Our target is the LysR substrate-binding domain-containing protein from Nocardia, and we worked with an 80-residue minibinder against it.

Target sequence: MRHQPTALGWVETEVSDAPMWDRAQVRRLARHLGYVVVWPEPSVIPLVDQVRAADVDVVITPSPGHLSPLVLNAVLYVAEIETCSPRLSFARWTALREGVFA

Starting binder: SPKEIFRVALRFAWMLLQGGKSEENQKFILEVIEEILKDIPESEEIVKLAKKILKGSPDDVREALKELYDAVEEVLKKMQ

Predicted complex (target, then binder):
Amino acid sequence: MRHQPTALGWVETEVSDAPMWDRAQVRRLARHLGYVVVWPEPSVIPLVDQVRAADVDVVITPSPGHLSPLVLNAVLYVAEIETCSPRLSFARWTALREGVFA
Amino acid sequence: SPKEIFRVALRFAWMLLQGGKSEENQKFILEVIEEILKDIPESEEIVKLAKKILKGSPDDVREALKELYDAVEEVLKKMQ
């Protein structure tokens, strides 16, 4: 049971040149934003399902390149996304005004 | 499928119209739209408009973003 908000840390190892550095940057941003980081277990499950199972409100990545555009779209149905460098933010699709989803 | 890709593009265009994003965030979203549409013939006008916005060419960026959204929506409607 969580006592404070959690974030799923996401570092794509095939994209990262420095995974330990990238994880540190994710932890730093999470701390700044008030989240405890949960790191995913190795899995073949799509990221969106891992996010749902982890019951987090946000995914934090080192940079937007860690998510393909289609994965980015899928995750935004279930969580916000924050990136470290560049520092970008994406609200959930459900937080946007209605009018686009049909 | 091309139809689904245009639906994704429409969502990102809608996100741009909501406002409240930094210039860097807006540029990234425009690049996503350009990237997912770049090799689709029906998207040529949309990609050109996205590139113009990225270069800062329009005098009224908000109106240009509305034109971008409308252009994506128009192509998607023709695929129905």

Nobody made or tested any of these binders; the structures are computed, and every effect on binding is a prediction.

Round one took the starting design as the current lead and made two edits: methionine in place of Trp14 and valine in place of Phe28. Trp14, on the binder's first helix, packed on the target's Leu96, Arg97 and Val100, and its side chain hydrogen-bonded to the backbone of Arg97. Phe28, on the second helix, packed on target Pro64, Leu72, Leu88 and Phe90. Given this pair, the model would expect binding that is greatly diminished. Met14 only brushed Arg97 and Gly99, while Val28 kept just Pro64 and Leu88. Binder residues Met15 and Ile29 also lost Phe90. The likely reason is lost apolar contact, though we can't divide the blame. The starting design stayed the lead.

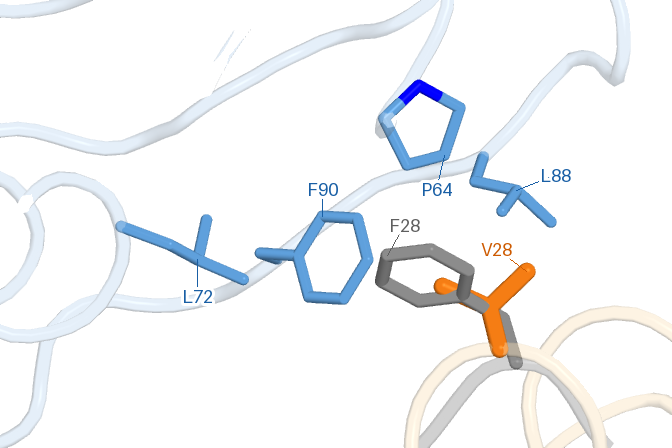
Valine (orange) in place of binder Phe28 (gray), with target residues Pro64, Leu72, Leu88 and Phe90 in blue. Throughout, dashed lines are the polar contacts of just the one model drawn; the discussion ignores those that don't recur across predictions.

Round two put serine in place of Trp14 and valine in place of Met15. Met15 sat beside Trp14 on the first helix and packed on target Phe90 and Trp93. Now, when it comes to this double edit, predicted binding to the target gets much worse. The model couldn't settle on a placement, so there were no new contacts to read. Serine is small and polar, a poor stand-in for a large aromatic ring, and that may be part of it. The lead didn't change.

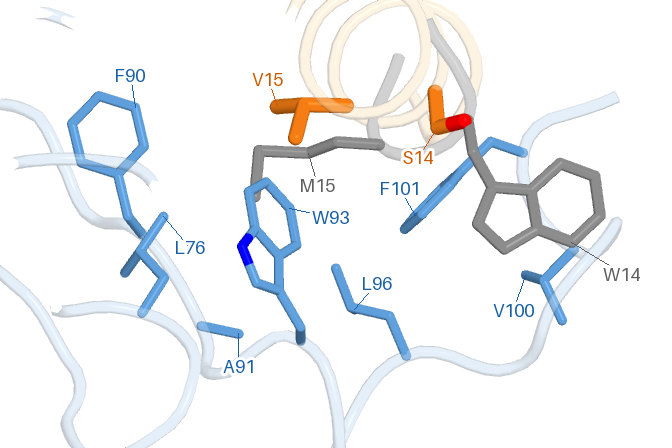
Serine in place of binder Trp14 and valine in place of Met15, with target residues Leu76, Phe90, Ala91, Trp93, Leu96, Val100 and Phe101.

Round three worked higher on the same helix: phenylalanine in place of Leu10, and leucine in place of Phe12. Leu10 had only grazed target Val100. Phe12 did more, packing on Leu72, Asn73 and Trp93. Mutant with both edits; target binding predicted to be strongly diminished. Again there was no reliable placement. One possible reason is that leucine, though apolar, lacks the ring that faced Trp93, but the new phenylalanine could equally be at fault. The lead stood.

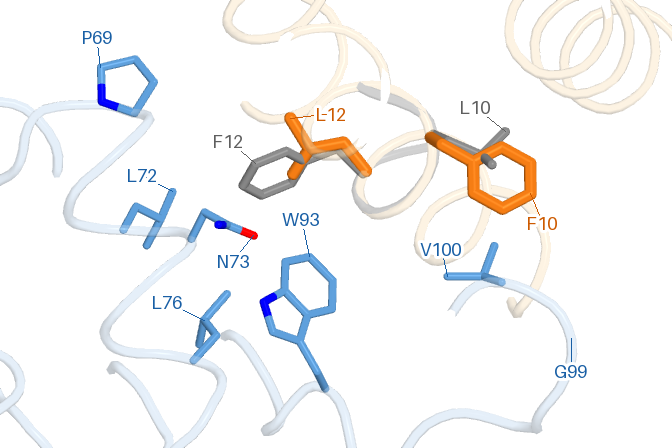
Leucine in place of binder Phe12 and phenylalanine in place of Leu10, laid onto the earlier design's pose, with target residues Pro69, Leu72, Asn73, Leu76, Trp93, Gly99 and Val100.

Round four paired glutamate in place of Arg11 with methionine in place of Phe28. Arg11 hydrogen-bonded to target Tyr77 and packed on Tyr77, Trp93 and Phe101; Phe28 still had its four contacts from the starting design. Given these edits, the model would expect binding that is far weaker. It offered no dependable arrangement of the two chains. Glutamate reverses arginine's charge and methionine gives up a ring, so either could have contributed. We kept the lead.

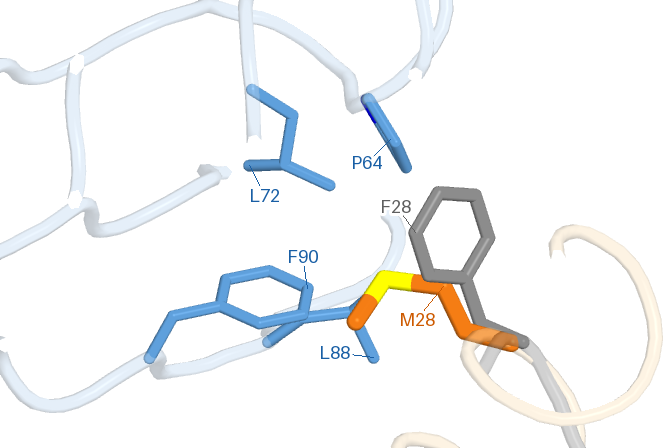
Methionine in place of binder Phe28, laid onto the earlier design's pose, with target residues Pro64, Leu72, Leu88 and Phe90.

Round five was lysine in place of Arg11 and aspartate in place of Phe12. The old residues were the ones we've just met: Arg11 against Tyr77, Trp93 and Phe101, and Phe12 against Leu72, Asn73 and Trp93. Now, when it comes to this pair, predicted binding gets much worse. The placement was too uncertain to interpret. Lysine at least keeps the positive charge; aspartate puts a negative charge where a ring had met leucine and tryptophan, which makes it the likelier culprit, though not a proven one. The lead held.

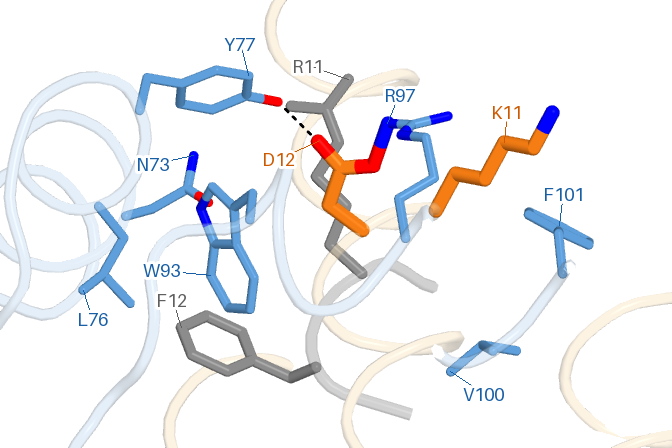
Lysine in place of binder Arg11 and aspartate in place of Phe12, with target residues Asn73, Leu76, Tyr77, Trp93, Arg97, Val100 and Phe101.

Round six brought leucine back in place of Phe12, now with threonine in place of Val32. Val32, on the second helix, packed on target Pro69. Mutant with these two edits; target binding predicted to be severely diminished. Once more, no trustworthy pose emerged. Leucine removes a ring and threonine adds a polar group facing a proline, and both changes suit an apolar surface less well. The lead was unchanged.

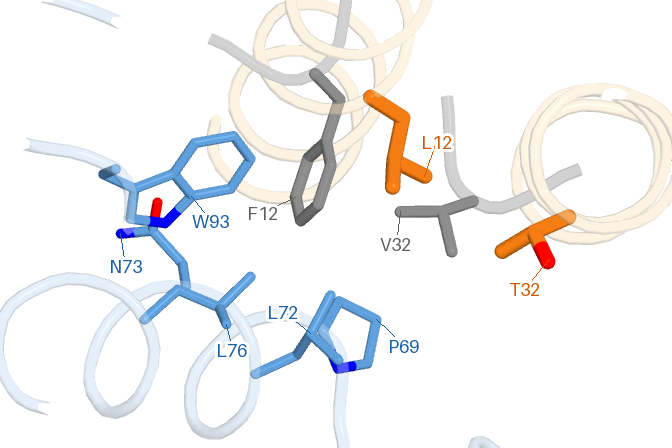
Leucine in place of binder Phe12 and threonine in place of Val32, with target residues Pro69, Leu72, Asn73, Leu76 and Trp93.

Round seven put asparagine in place of Lys21 and tryptophan in place of Phe28. Lys21, in the loop between the first two helices, only skimmed target Ser89, Phe90 and Ala91. Given this pair, the model would expect binding that is much poorer. Asn21 touched nothing steadily. Trp28 held Pro64 and Leu88 but lost Leu72 and Phe90, and around it Phe12 let go of Asn73, Glu24 of Pro86 and Ile29 of Phe90. Tryptophan may simply be too big for that spot. The lead stayed put.

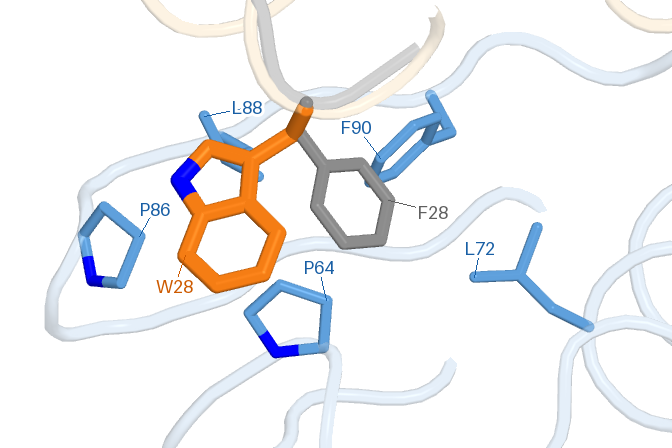
Tryptophan in place of binder Phe28, with target residues Pro64, Leu72, Pro86, Leu88 and Phe90.

Round eight made two quiet edits on the second helix: isoleucine in place of Val32 and leucine in place of Ile36. Both old residues packed on target Pro69. Now, when it comes to this pair, predicted binding to the target gets better. Both new side chains still packed on Pro69, while Phe28 lost Leu72. The contacts don't really explain the gain; isoleucine's slightly larger apolar surface may help. Both edits were carried forward, giving us a new current lead.

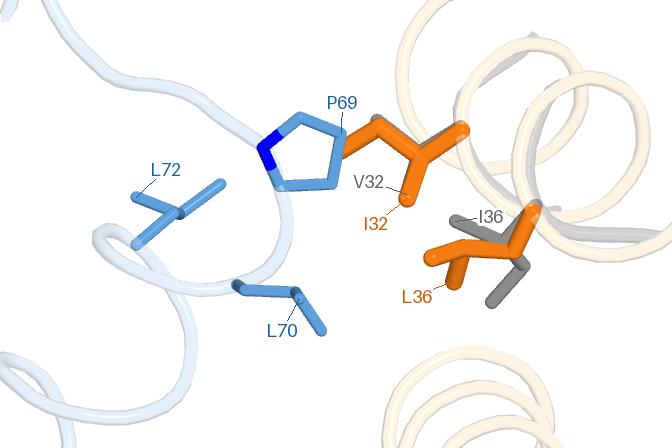
Leucine in place of binder Ile36 and isoleucine in place of Val32, with target residues Pro69, Leu70 and Leu72.

Round nine returned to the first helix, with leucine in place of Val8 and tryptophan in place of Gln18. Val8 packed on target Leu70 and Asn73. Gln18 packed on Leu96 and made two hydrogen bonds with Arg97, one through its own backbone and one from its side chain to Arg97's backbone. Mutant with both edits; target binding predicted to be diminished. Leu8 kept both contacts, but Trp18 scarcely met Leu96 and both hydrogen bonds were gone. Phe12, Ile29 and Leu36 each lost a contact too. The much larger tryptophan may have been crowded out. The lead remained.

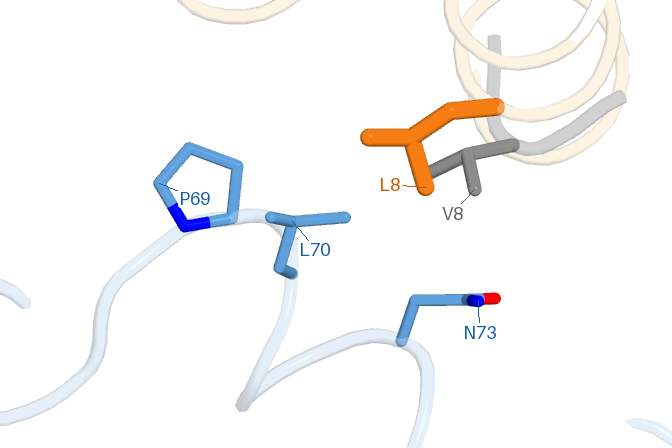
Leucine in place of binder Val8, with target residues Pro69, Leu70 and Asn73.

Round ten tried methionine twice, in place of Phe28 and of Ile32. In this lead Phe28 packed on target Pro64, Leu88 and Phe90, and Ile32 on Pro69. Given these edits, the model would expect binding that is drastically reduced. The binder settled in a different pose, with Met28 on Pro86 and Met32 on Pro64 and Pro86. Methionine is apolar but flexible, and may not have held the original arrangement. We went back to the lead.

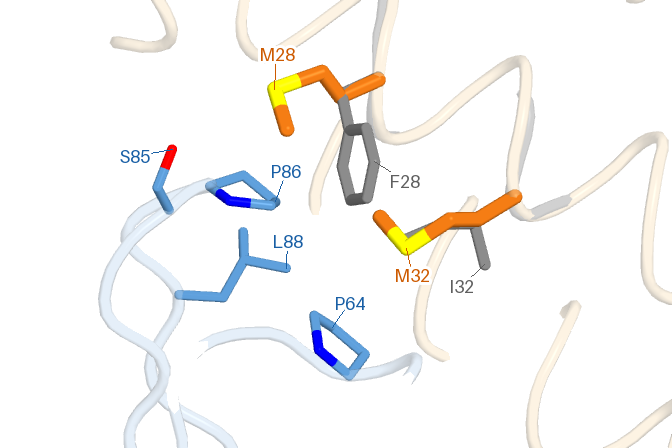
Methionine in place of binder Phe28 and Ile32, with the old binder laid onto the new pose and target residues Pro64, Ser85, Pro86 and Leu88.

Round eleven was aspartate in place of Gln18 and tryptophan in place of Phe28, the old residues having the contacts just described. Now, when it comes to this combination, predicted binding gets far worse. The pose shifted again: Asp18 had no steady contact and Trp28 met only Pro86. Tryptophan's bulk is again a plausible reason, but the aspartate leaves it unproven. The lead survived.

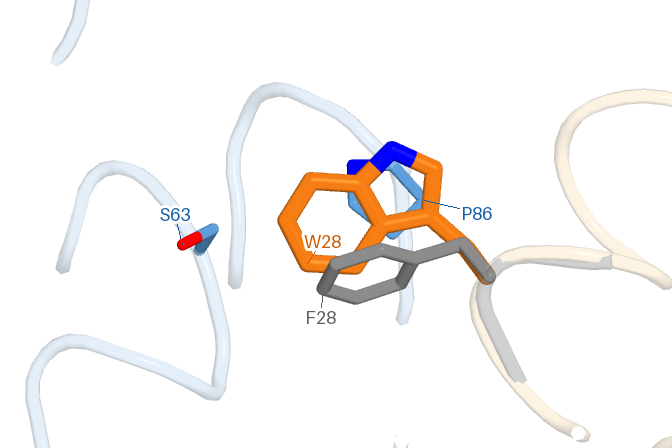
Tryptophan in place of binder Phe28, with the old binder laid onto the new pose and target residues Ser63 and Pro86.

Round twelve placed tyrosine at two positions, in place of Trp14 and of Leu36. Trp14 now packed on target Leu96, Arg97 and Phe101, still hydrogen-bonded to Arg97's backbone; Leu36 packed on Pro69. Mutant with both tyrosines; target binding predicted to be heavily diminished. Tyr14 kept Leu96 and Phe101 but lost Arg97 entirely. Tyr36 held Pro69 and added Leu70, yet Val8, Phe12 and Ile32 each lost a contact. The larger, more polar Tyr36 may have disturbed its neighbors. No change of lead.

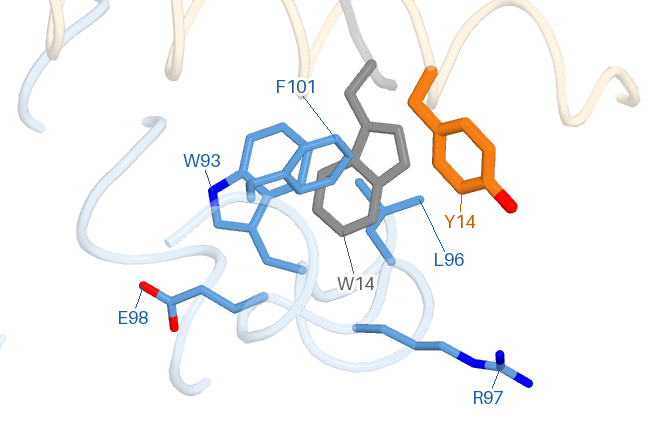
Tyrosine in place of binder Trp14, with target residues Trp93, Leu96, Arg97, Glu98 and Phe101.

Round thirteen put lysine in place of Asn25 and valine in place of Phe28. Asn25, on the second helix, packed on target Leu88, and its side chain hydrogen-bonded to Ser89's backbone. Given this pair, the model would expect binding that is improved. Lys25 kept both interactions and added Phe90, just as Val28 gave Phe90 up. Glu35 gained Pro69, while Gln18, Glu24 and Ile29 each lost a contact. Lysine's longer chain may have covered for the missing ring. Both edits went forward into a new lead.

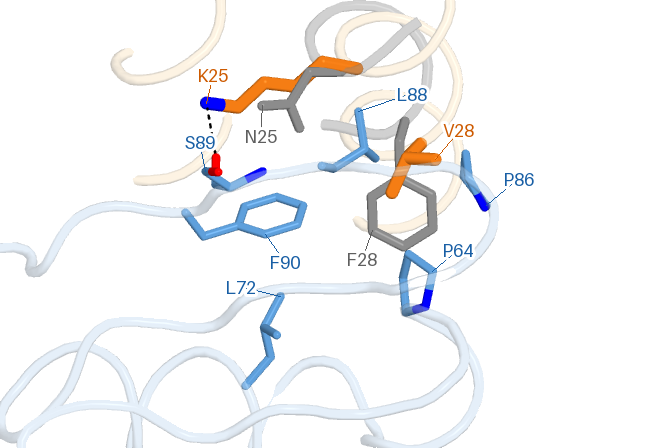
Valine in place of binder Phe28 and lysine in place of Asn25, with target residues Pro64, Leu72, Pro86, Leu88, Ser89 and Phe90.

Round fourteen tested glycine in place of Arg11 and alanine in place of Val75. Arg11 still had its hydrogen bond to Tyr77 and its packing on Tyr77, Trp93 and Phe101; Val75, on the fourth helix, had no steady target contact. Now, when it comes to these edits, predicted binding stays about where it was. Gly11 merely grazed Trp93 and Phe101. So arginine's many contacts may be worth little overall. With no gain, the lead was kept.

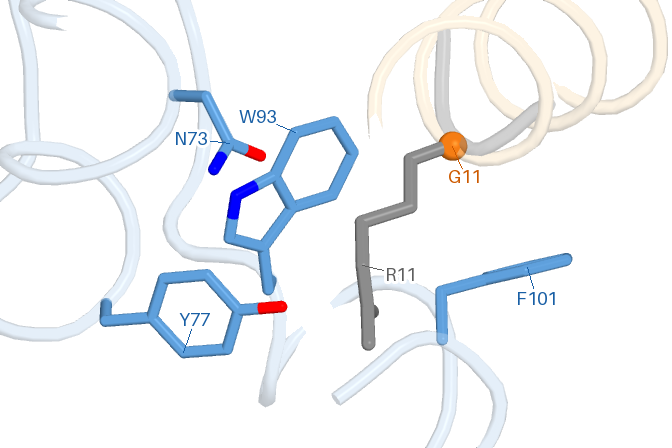
Glycine in place of binder Arg11, with target residues Asn73, Tyr77, Trp93 and Phe101.

Round fifteen put phenylalanine in place of Arg11 and leucine in place of Tyr69, a fourth-helix residue with no steady target contact. Mutant with this pair; target binding predicted to be profoundly diminished. The model found no pose it could stand behind. Losing arginine's interactions is a weak explanation, since glycine lost them too; phenylalanine's bulk, or the edit at 69, may matter more. The lead stood.

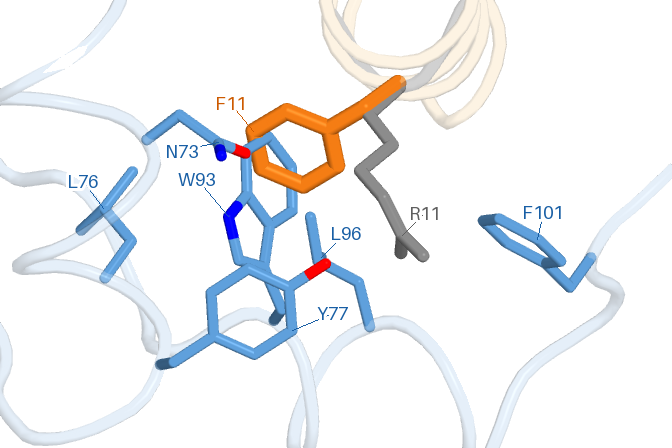
Phenylalanine in place of binder Arg11, laid onto the earlier design's pose, with target residues Asn73, Leu76, Tyr77, Trp93, Leu96 and Phe101.

Round sixteen was leucine in place of Met15 and methionine in place of Glu24. Met15 packed on target Phe90, Trp93 and Leu96, and Glu24 on Pro86. Given these edits, the model would expect binding that is more or less unaltered. Leu15 kept only Trp93, and Met24 stayed on Pro86. Leucine is still apolar, which may be enough here. The lead was retained.

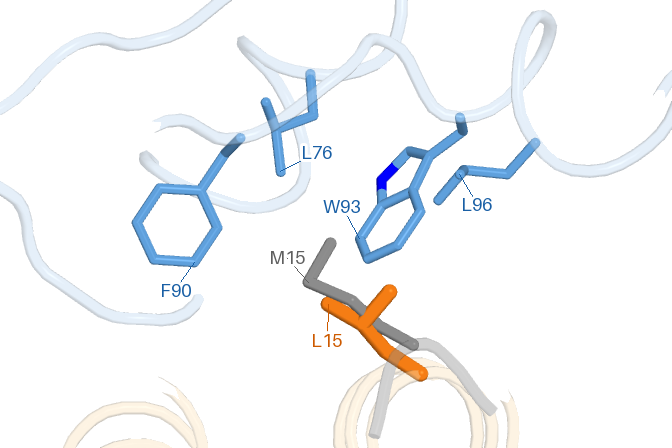
Leucine in place of binder Met15, with target residues Leu76, Phe90, Trp93 and Leu96.

Round seventeen combined glycine in place of Arg11 with phenylalanine in place of Trp14, which in this lead packed on target Val100 and Phe101. Now, when it comes to this pair, predicted binding holds roughly level. Gly11 just brushed Trp93. Phe14 packed on Leu96, Arg97 and Val100, and Gln18 regained Leu96. One ring replacing another may have offset the loss at 11. The lead carried on.

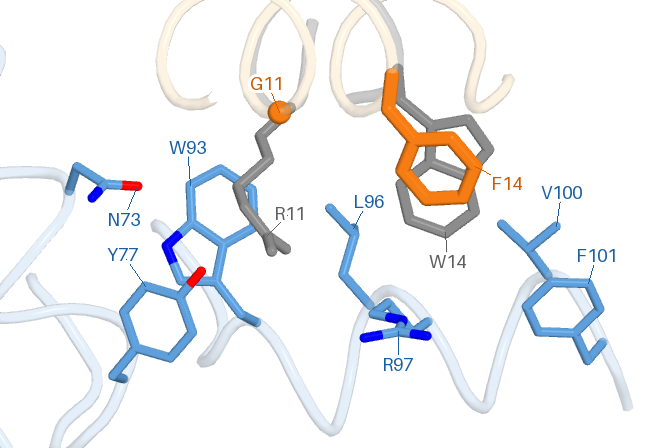
Phenylalanine in place of binder Trp14 and glycine in place of Arg11, with target residues Asn73, Tyr77, Trp93, Leu96, Arg97, Val100 and Phe101.

Round eighteen trimmed both helices: glycine in place of Met15 and alanine in place of Val28, which packed on target Pro64 and Leu88. Mutant with both edits; target binding predicted to be massively diminished. Gly15 grazed Leu96, and Ala28 hardly reached Pro64 or Leu88. Too little apolar side chain is the likely reason, at one position or both. The lead was untouched.

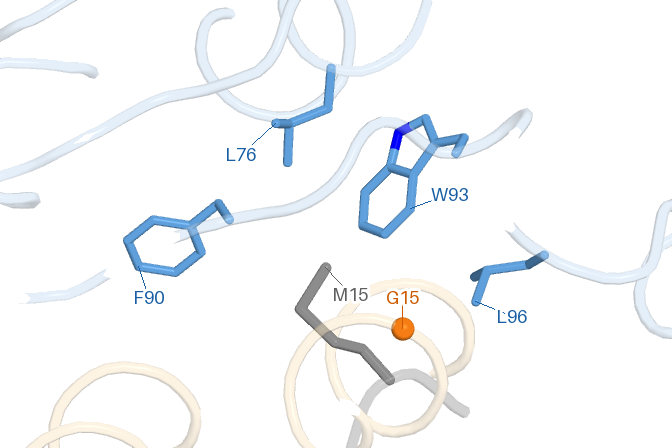
Glycine in place of binder Met15, with target residues Leu76, Phe90, Trp93 and Leu96.

Round nineteen put arginine in place of Trp14 and leucine in place of Gln18, which by now had no steady target contact. Given this pair, the model would expect binding that is nearly unaltered. Arg14 gave up Val100 and Phe101 but hydrogen-bonded to the backbone of Leu96, and Leu18 only skimmed Ala102. The new hydrogen bond may have made up for the lost packing. The lead was not replaced.

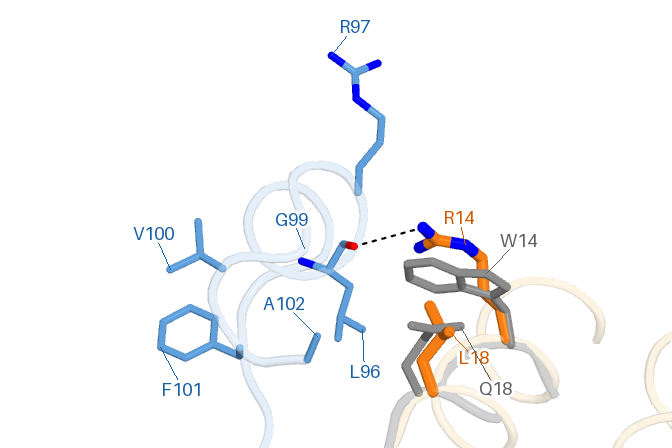
Arginine in place of binder Trp14 and leucine in place of Gln18, with target residues Leu96, Arg97, Gly99, Val100, Phe101 and Ala102.

That left the lead from round thirteen as the best design overall, predicted to bind better than the start. It carries four edits: lysine at 25, valine at 28, isoleucine at 32 and leucine at 36.

Best design: SPKEIFRVALRFAWMLLQGGKSEEKQKVILEIIEELLKDIPESEEIVKLAKKILKGSPDDVREALKELYDAVEEVLKKMQ

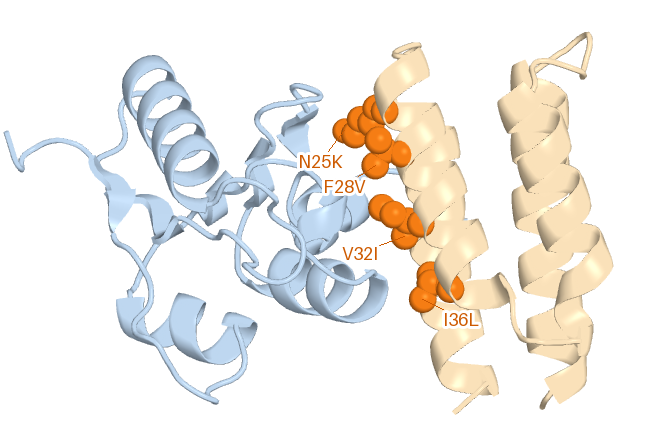
The whole final complex, with the target in pale blue, the binder in pale orange, and the side chains that differ from the start as orange spheres.

So what does this target want from a binder? The predictions favor two helices presenting mostly apolar side chains. On the second helix, 32 and 36 sit against the target's Pro69, and isoleucine with leucine was the favored pair; threonine or methionine at 32, and tyrosine at 36, appeared only in designs that fared far worse. Position 28 faces Pro64 and Leu88. Valine did well there beside Lys25, but failed alongside Met14, so its partners seem to matter. Avoid tryptophan or methionine at 28, and probably alanine. At 25, favor a lysine that can reach Leu88, Phe90 and the backbone of Ser89.

On the first helix, keep phenylalanine at 12, against Leu72, Asn73 and Trp93; leucine and aspartate both came with large losses, though never alone. Position 15 wants an apolar side chain of some length: leucine was tolerated, while valine and glycine sat in failed pairs. Valine at 8 is a sound choice against Leu70 and Asn73. Position 14 is more forgiving than its contacts suggest, since phenylalanine and arginine held level in the later lead, but methionine, serine and tyrosine did not in earlier ones. At 11, glycine cost little, so arginine looks optional, while glutamate, lysine and phenylalanine all came in poor pairs. Nearly every edit here had a partner, so take these as leanings, and test them one at a time.